The binder covered a helical surface on a four-helix bundle protein from Bacteroidota, where hydrophobic side chains lay among charged and polar ones.

Target sequence: MVWQKAIEFTKIILALTNEIKGHYRLLEQLEAAAASVPQNIAEGKGRVSTKEFIHFLYISRGSLYEAITVVLLLHNINLIDDNKLEELEGLGIEITKMLNSLISKERKKLLAD

Starting minibinder, 77 residues: SKRYRRTLLKFAKLMLADDDDDDDDDDDDEIDELDEEEANAILERGQEYMVAMFKAMGNPEAVDLSKIAFSQVLSDQ

This is the structural model for those sequences.
Amino acid sequence: MVWQKAIEFTKIILALTNEIKGHYRLLEQLEAAAASVPQNIAEGKGRVSTKEFIHFLYISRGSLYEAITVVLLLHNINLIDDNKLEELEGLGIEITKMLNSLISKERKKLLAD
Amino acid sequence: SKRYRRTLLKFAKLMLADDDDDDDDDDDDEIDELDEEEANAILERGQEYMVAMFKAMGNPEAVDLSKIAFSQVLSDQ
């Protein structure tokens, strides 16, 4: 389930940021982006409208891309290692594919009407 | 580094894809099929996306760092 994967991703991010010193604004932005991924999936699921569900899935996907972008920067400045980047990359790709599949499914419902 | 470049390529392809795209790419296989010119074009587009995102976040330090990171990606070829 994509929500559970998004929670796993957020937990890894929060553990990682807890150990990094410095760059506090960037780390705050990363934590917010990571937490927004599962939060927007849940918000969209709670909506009645298919259009609203799709909207929140797009927001969730954008938050994931934001989090991965910051992770890439942190890796480049040697604050996370290759193993951590690979772990977050794998989860990030899996979540993105699940979100894209959900978005596609929900958009087809709109066309069927 | 090689890991950074590969991860950037994978996510640049995803971030730049059209919303309607049924793109189920196996990122490893499709990345391996890119020639150098195709890969560099994707990397440049991904870099532009990253810079724009850090600007929107209001983080000029991150903007500067991402530009430095990208110059190393290009020189590592």
């Amino acid at each position: 389930m994509v929500w559970q994967k998004a929670i796993e991703f957020t937990k890894i991010i929060l553990a990682l940021t807890n150990e990094i010193k410095g760059h506090y604004r960037l780390l705050e932005q990363l934590e917010a982006a990571a937490a927004s991924v599962p939060q927007n999936i849940a918000e969209g699921k709670g909506r009645v409208s298919t259009k609203e569900f799709i909207h929140f899935l797009y927001i969730s996907r954008g938050s994931l891309y934001e989090a991965i972008t910051v992770v890439l920067l942190l890796h480049n400045i040697n604050l996370i290692d290759d193993n951590k980047l690979e772990e977050l990359e794998g989860l990030g790709i899996e979540i993105t594919k699940m979100l894209n599949s959900l978005i596609s499914k929900e958009r087809k419902k709109l066309l069927a009407d | 580094s090689k890991r950074y470049r590969r991860t950037l390529l994978k996510f640049a392809k995803l971030m730049l894809a059209d919303d309607d795209d049924d793109d189920d790419d196996d990122d490893d296989d499709e990345i391996d099929e890119l020639d150098e010119e195709e890969a560099n074009a994707i990397l440049e587009r991904g870099q532009e996306y990253m810079v724009a995102m850090f600007k929107a976040m209001g983080n000029p330090e991150a903007v500067d760092l991402s530009k430095i990171a990208f110059s190393q990606v290009l020189s590592d070829q």

All structures were computed, so every effect on binding is a prediction rather than a measurement. Each mutant was made from the running best, initially the starting binder, and its edits were dropped unless stated otherwise.

## Mutant 1

The variant with leucine 14 to phenylalanine and tyrosine 49 to glutamine showed much poorer predicted binding. Binder Leu14 had packed against target Ile93 and Thr96, while Tyr49 only grazed the target. No reliable complex emerged, and neither edit could be blamed alone.

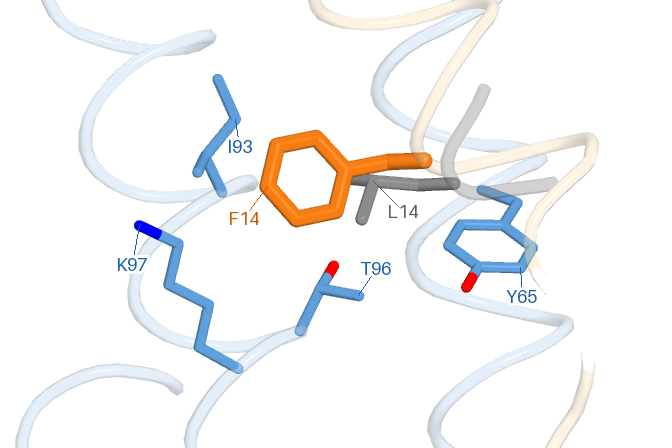
Leucine 14 to phenylalanine, old side chain gray and new orange, with target Tyr65, Ile93, Thr96 and Lys97 in blue. Throughout, dashed lines are the polar contacts of just the one model drawn; a bond that most other predictions lack is treated as absent in the text.

## Mutant 2

With alanine 62 to glycine, the binder was predicted to hold the target far less firmly. The alanine had only brushed target Leu26 and Leu73, yet the mutant could not be placed confidently. Glycine's flexibility may have destabilized helix 4.

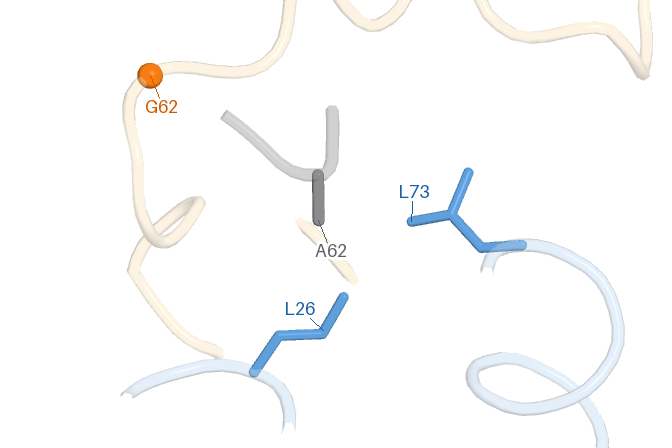
Alanine 62 to glycine, overlaid on the earlier pose, near target Leu26 and Leu73.

## Mutant 3

Changing aspartate 18 to glycine gave tighter predicted binding and a new running best. This loop aspartate had no steady contact, and glycine merely skimmed target Arg61 and Asn100. Binder Asp23 and Asp27 engaged target Lys97, although Asp20 lost its salt bridge to target Arg107. Glycine perhaps let the acidic loop settle better.

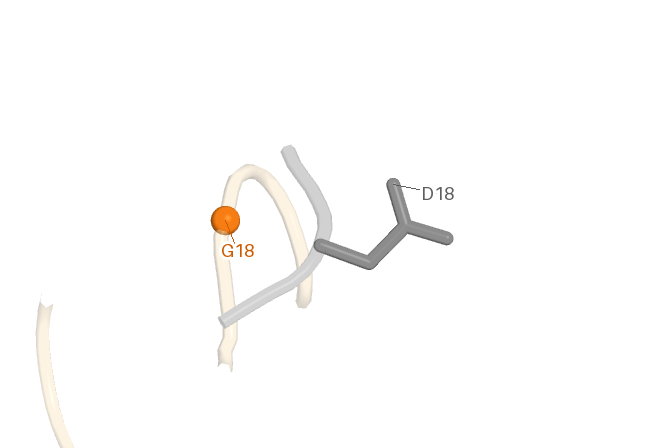
Aspartate 18 to glycine, with no target residue close enough to draw.

## Mutant 4

Following lysine 10 to phenylalanine, the modelled complex was far less stable. The helix 1 lysine had packed on target Ile93 and formed a salt bridge with Glu89. Phenylalanine kept only the Ile93 contact, and the binder's bonds to target Lys97 vanished. The positive charge probably mattered.

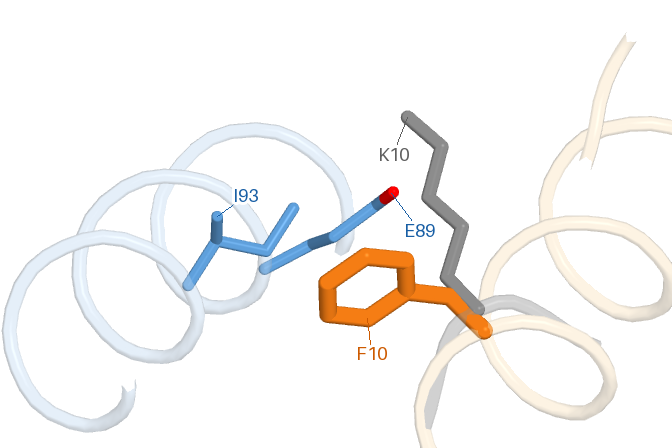
Lysine 10 to phenylalanine beside target Glu89 and Ile93.

## Mutant 5

The methionine 57 to tyrosine variant showed much poorer predicted binding. From helix 3, methionine had packed against target Gln29, Glu66 and Val70, its backbone hydrogen-bonding to Arg25 and Gln29. The binder shifted, putting tyrosine against target His55, Tyr58 and Ile59. The rigid ring apparently suited the original site poorly.

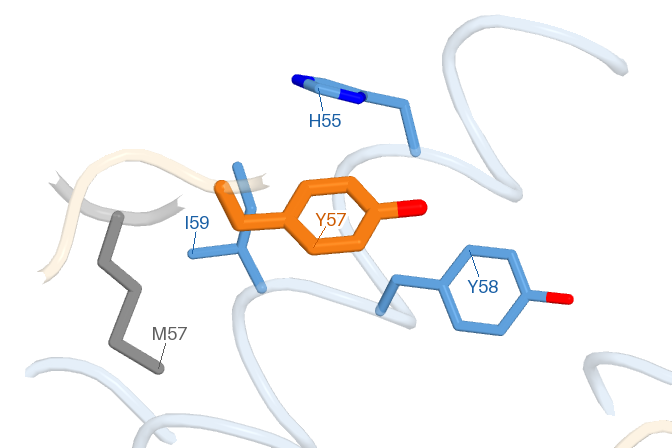
Methionine 57 to tyrosine near target His55, Tyr58 and Ile59, with the old binder overlaid on the new pose.

## Mutant 6

With alanine 69 to leucine, the binder was expected to hold the target less firmly. This helix 4 position exchanged target Asn76 for Leu73, a reasonable hydrophobic partner. However, binder Arg3 and Thr7 lost packing, suggesting that in this setting the added bulk disturbed helix 1.

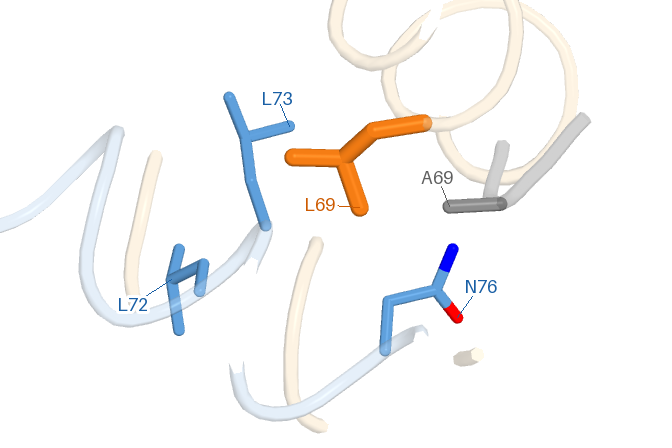
Alanine 69 to leucine near target Leu72, Leu73 and Asn76.

## Mutant 7

Together, tyrosine 4 to tryptophan, aspartate 21 to glutamate and asparagine 59 to isoleucine loosened predicted binding. Tryptophan added contact with target His75, and position 21 remained marginal. Isoleucine packed on target Arg25, Leu26 and Gln29 but could not keep asparagine's hydrogen bond to Gln29. Binder backbone bonds to target Gln29 and Lys97 also disappeared, possibly outweighing the new packing.

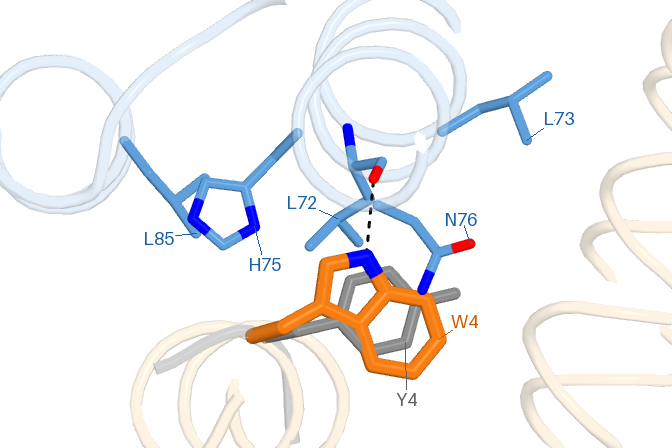
Tyrosine 4 to tryptophan near target Leu72, His75 and Asn76.

## Mutant 8

Following tyrosine 49 to valine and serine 66 to tryptophan, the modelled complex was less stable. Valine lost a faint contact with target Tyr65. Tryptophan covered target Thr69, Leu72 and Leu73, but binder Met50 and Met53 lost packing there, so it may have crowded out its neighbours.

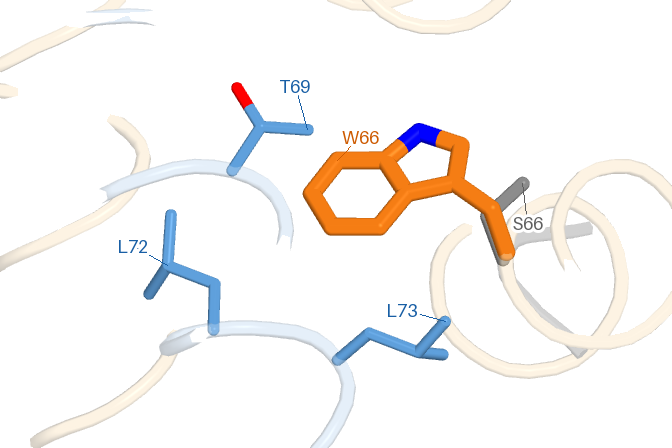
Serine 66 to tryptophan against target Thr69, Leu72 and Leu73.

## Mutant 9

The arginine 3 to isoleucine variant showed poorer predicted binding. Isoleucine still packed on target Asp82 and Leu85, but lost the Glu86 contact and the Glu89 salt bridge. An uncharged side chain probably suited this acidic patch less well.

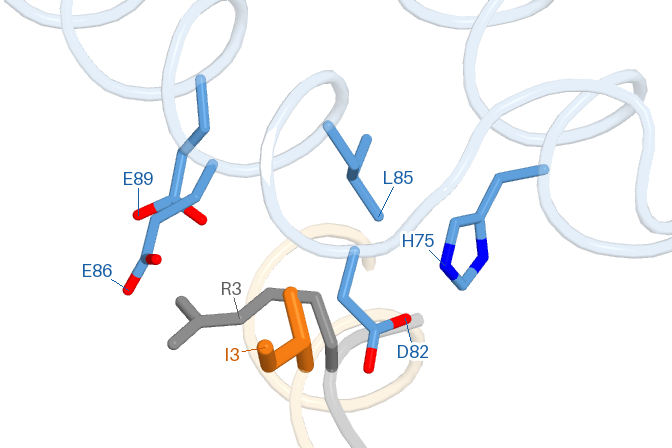
Arginine 3 to isoleucine near target Asp82, Leu85, Glu86 and Glu89.

## Mutant 10

With arginine 3 to lysine, methionine 57 to tyrosine and asparagine 59 to tyrosine, the predicted hold was far weaker. No dependable pose remained to inspect. Lysine preserved the charge facing target Glu89, whereas tyrosine at binder position 57 had already been costly alone and was a likely contributor.

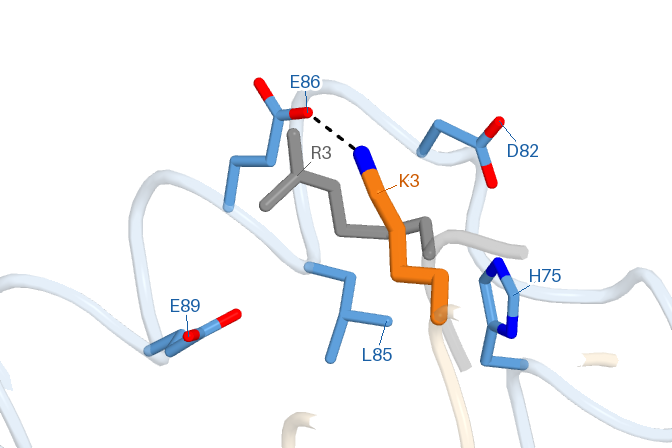
Arginine 3 to lysine near target Asp82, Glu86 and Glu89.

## Mutant 11

Combining aspartate 27 to tyrosine, phenylalanine 54 to asparagine and alanine 69 to histidine made predicted binding much looser. The original residues had met target Lys97, the Thr69/Val70/Leu73 patch and Asn76, respectively. Losing phenylalanine's hydrophobic ring was a plausible cause, but the pose was too uncertain to tell.

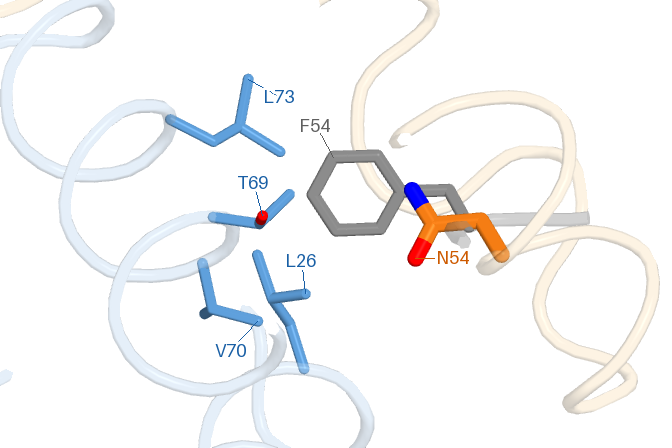
Phenylalanine 54 to asparagine, overlaid on the earlier pose, near target Thr69, Val70 and Leu73.

## Mutant 12

Following aspartate 21 to threonine, phenylalanine 54 to glutamine and methionine 57 to leucine, the modelled complex was far less stable. The binder shifted: threonine made no steady contact, glutamine only grazed target Glu66, and leucine lay against target Ile59. Weakened hydrophobic anchoring by helix 3 was a likely, though unisolated, cause.

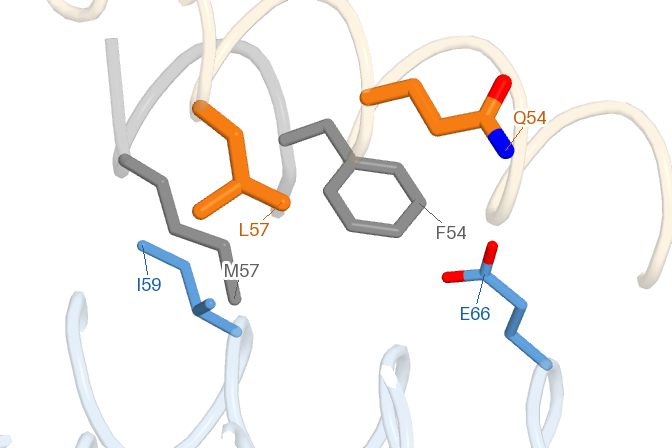
Methionine 57 to leucine and phenylalanine 54 to glutamine near target Ile59 and Glu66, with the old binder overlaid on the new pose.

## Mutant 13

The aspartate 27 to threonine variant showed essentially unchanged predicted binding. In helix 2, a salt bridge to target Lys97 became a hydrogen bond, with added packing on target Ile93. The exchange seemed roughly even.

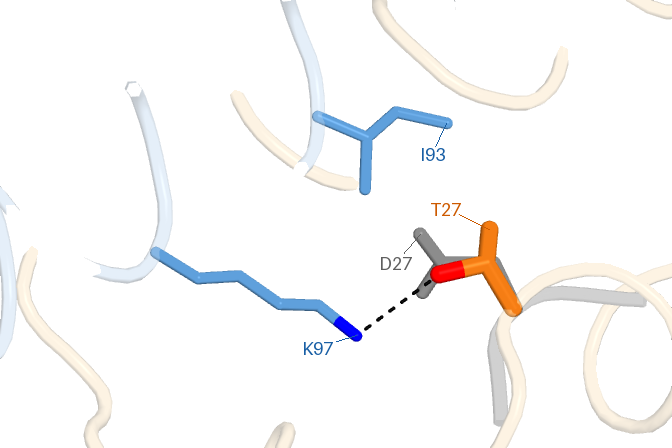
Aspartate 27 to threonine beside target Ile93 and Lys97.

## Mutant 14

With methionine 53 to alanine, the binder was predicted to hold the target less firmly. Methionine had spanned target Tyr65, Glu66 and Thr69. Alanine, presumably too short, made no steady contact, and the binder shifted.

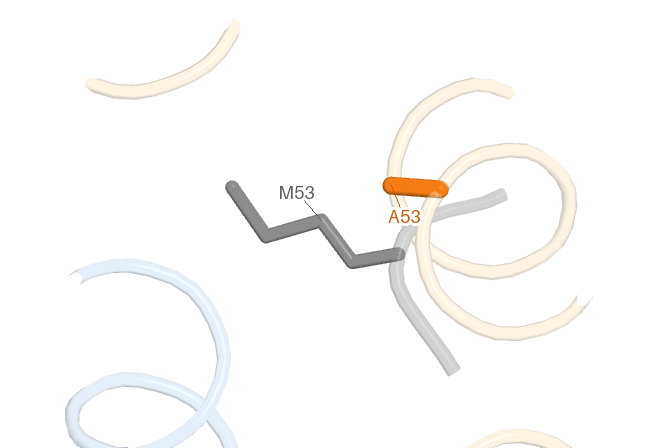
Methionine 53 to alanine, with the old binder overlaid on the new pose and no target residue close enough to draw.

## Mutant 15

Changing threonine 7 to serine tightened predicted binding, and this mutant became the running best. Serine kept the hydrogen bond to target Glu89 and packing on Leu85, while binder Phe11 took over contact with target Leu72. The hydroxyl seemed sufficient, though the mixed gains and losses did not clearly explain the improvement.

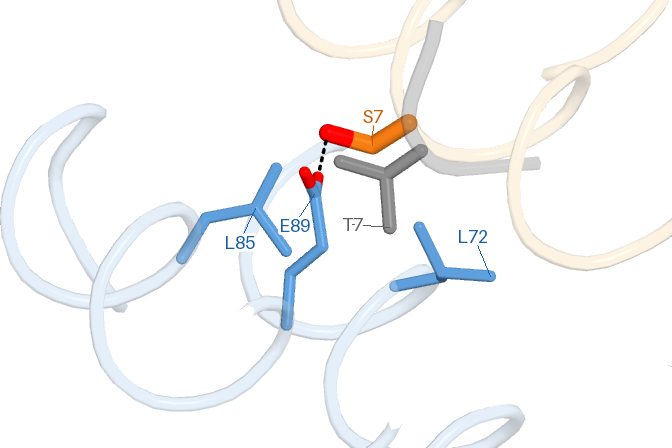
Threonine 7 to serine near target Leu72, Leu85 and Glu89.

## Mutant 16

Following glutamate 61 to aspartate, the modelled complex was about equally stable. The shorter helix 4 acid traded a faint touch on target His23 for one on Gln29. The binder shifted, with gains on helix 3 apparently offsetting losses on helix 1.

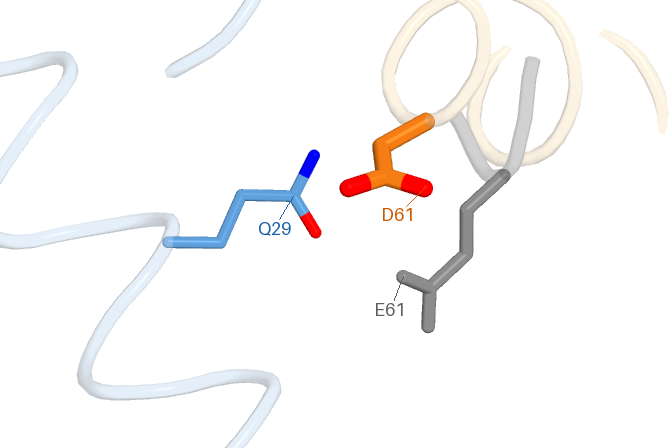
Glutamate 61 to aspartate near target Gln29, with the old binder overlaid on the new pose.

## Mutant 17

The variant with tyrosine 4 to threonine and aspartate 19 to glutamate showed better predicted binding and became the running best. As the binder shifted, threonine kept packing on target Leu72 and Asn76 and added a hydrogen bond to His75. The longer glutamate retained bonds to target Tyr58, Arg61 and Arg107 while reaching Asn100 and Ile103. Either edit, or both, could have helped.

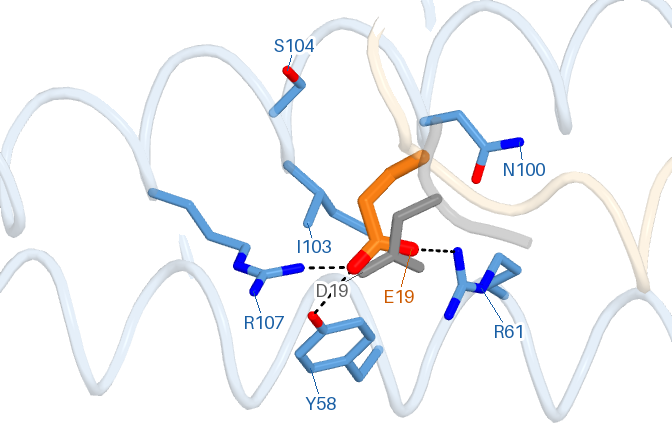
Aspartate 19 to glutamate among target Tyr58, Arg61, Asn100, Ile103 and Arg107.

## Mutant 18

With threonine 4 to tyrosine, tyrosine 49 to tryptophan and leucine 65 to tryptophan, the predicted hold was weaker. The tryptophans added packing, position 49 on target Tyr65 and position 65 on target Leu26. That evidently did not compensate for losses that included threonine's hydrogen bond to target His75 and some packing by binder Phe11.

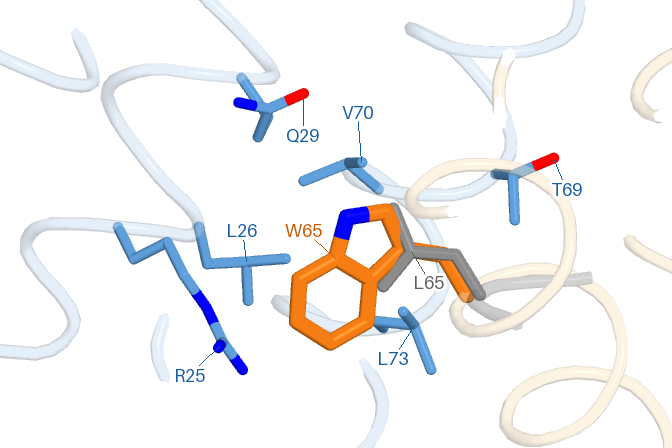
Leucine 65 to tryptophan near target Leu26, Gln29 and Leu73.

## Mutant 19

Together, glutamate 61 to aspartate, leucine 65 to asparagine and alanine 69 to leucine tightened predicted binding, and all were kept. Aspartate preserved a salt bridge to target Arg25, and both it and asparagine hydrogen-bonded to target Gln29. Leucine spread across target Thr69, Leu72 and Leu73. Singly, the aspartate had been neutral and the leucine harmful, so their value may have depended on the shifted pose or on asparagine, which was never tried alone.

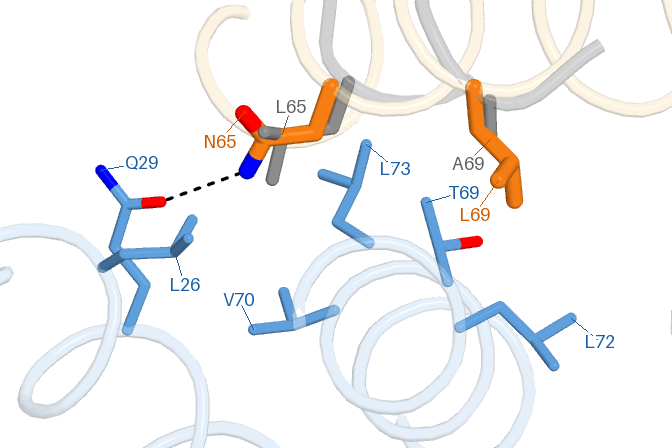
Leucine 65 to asparagine and alanine 69 to leucine near target Gln29, Thr69, Leu72 and Leu73.

## What the target favored

Mutant 19 was the overall best, with a confidently modelled interface and far better predicted binding than the start. It carried the new binder residues Thr4, Ser7, Gly18, Glu19, Asp61, Asn65 and Leu69.

Final sequence: SKRTRRSLLKFAKLMLAGEDDDDDDDDDDEIDELDEEEANAILERGQEYMVAMFKAMGNPDAVDNSKILFSQVLSDQ

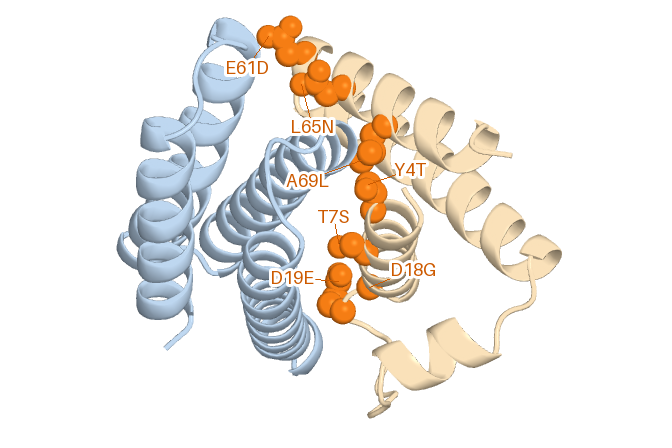
The final complex, target pale blue and binder pale orange, with side chains that differ from the start as orange spheres.

Along helix 1, the predictions favored positive Arg3 and Lys10 and a small hydroxyl at position 7, all facing target Glu89. Hydrophobic binder Phe11 and Leu14 covered target Ile93 and its surroundings, while polar Thr4 met target His75 and Asn76. The loop did best with flexible Gly18 and an acid at position 19 between target Arg61 and Arg107.

On helix 3, the predictions favored keeping hydrophobic Met53, Phe54 and Met57, which finished against the target's stretch from Ile59 to Glu66. Helix 4 did best with polar Asp61 and Asn65 facing target Gln29, combined with hydrophobic Leu69 over target Leu72 and Leu73.

The predictions argued against removing the positive charges near target Glu89, shortening binder Met53, or placing glycine at binder position 62. Every mutant that introduced a large aromatic side chain also fared worse, even when it gained local packing, although many carried other edits too.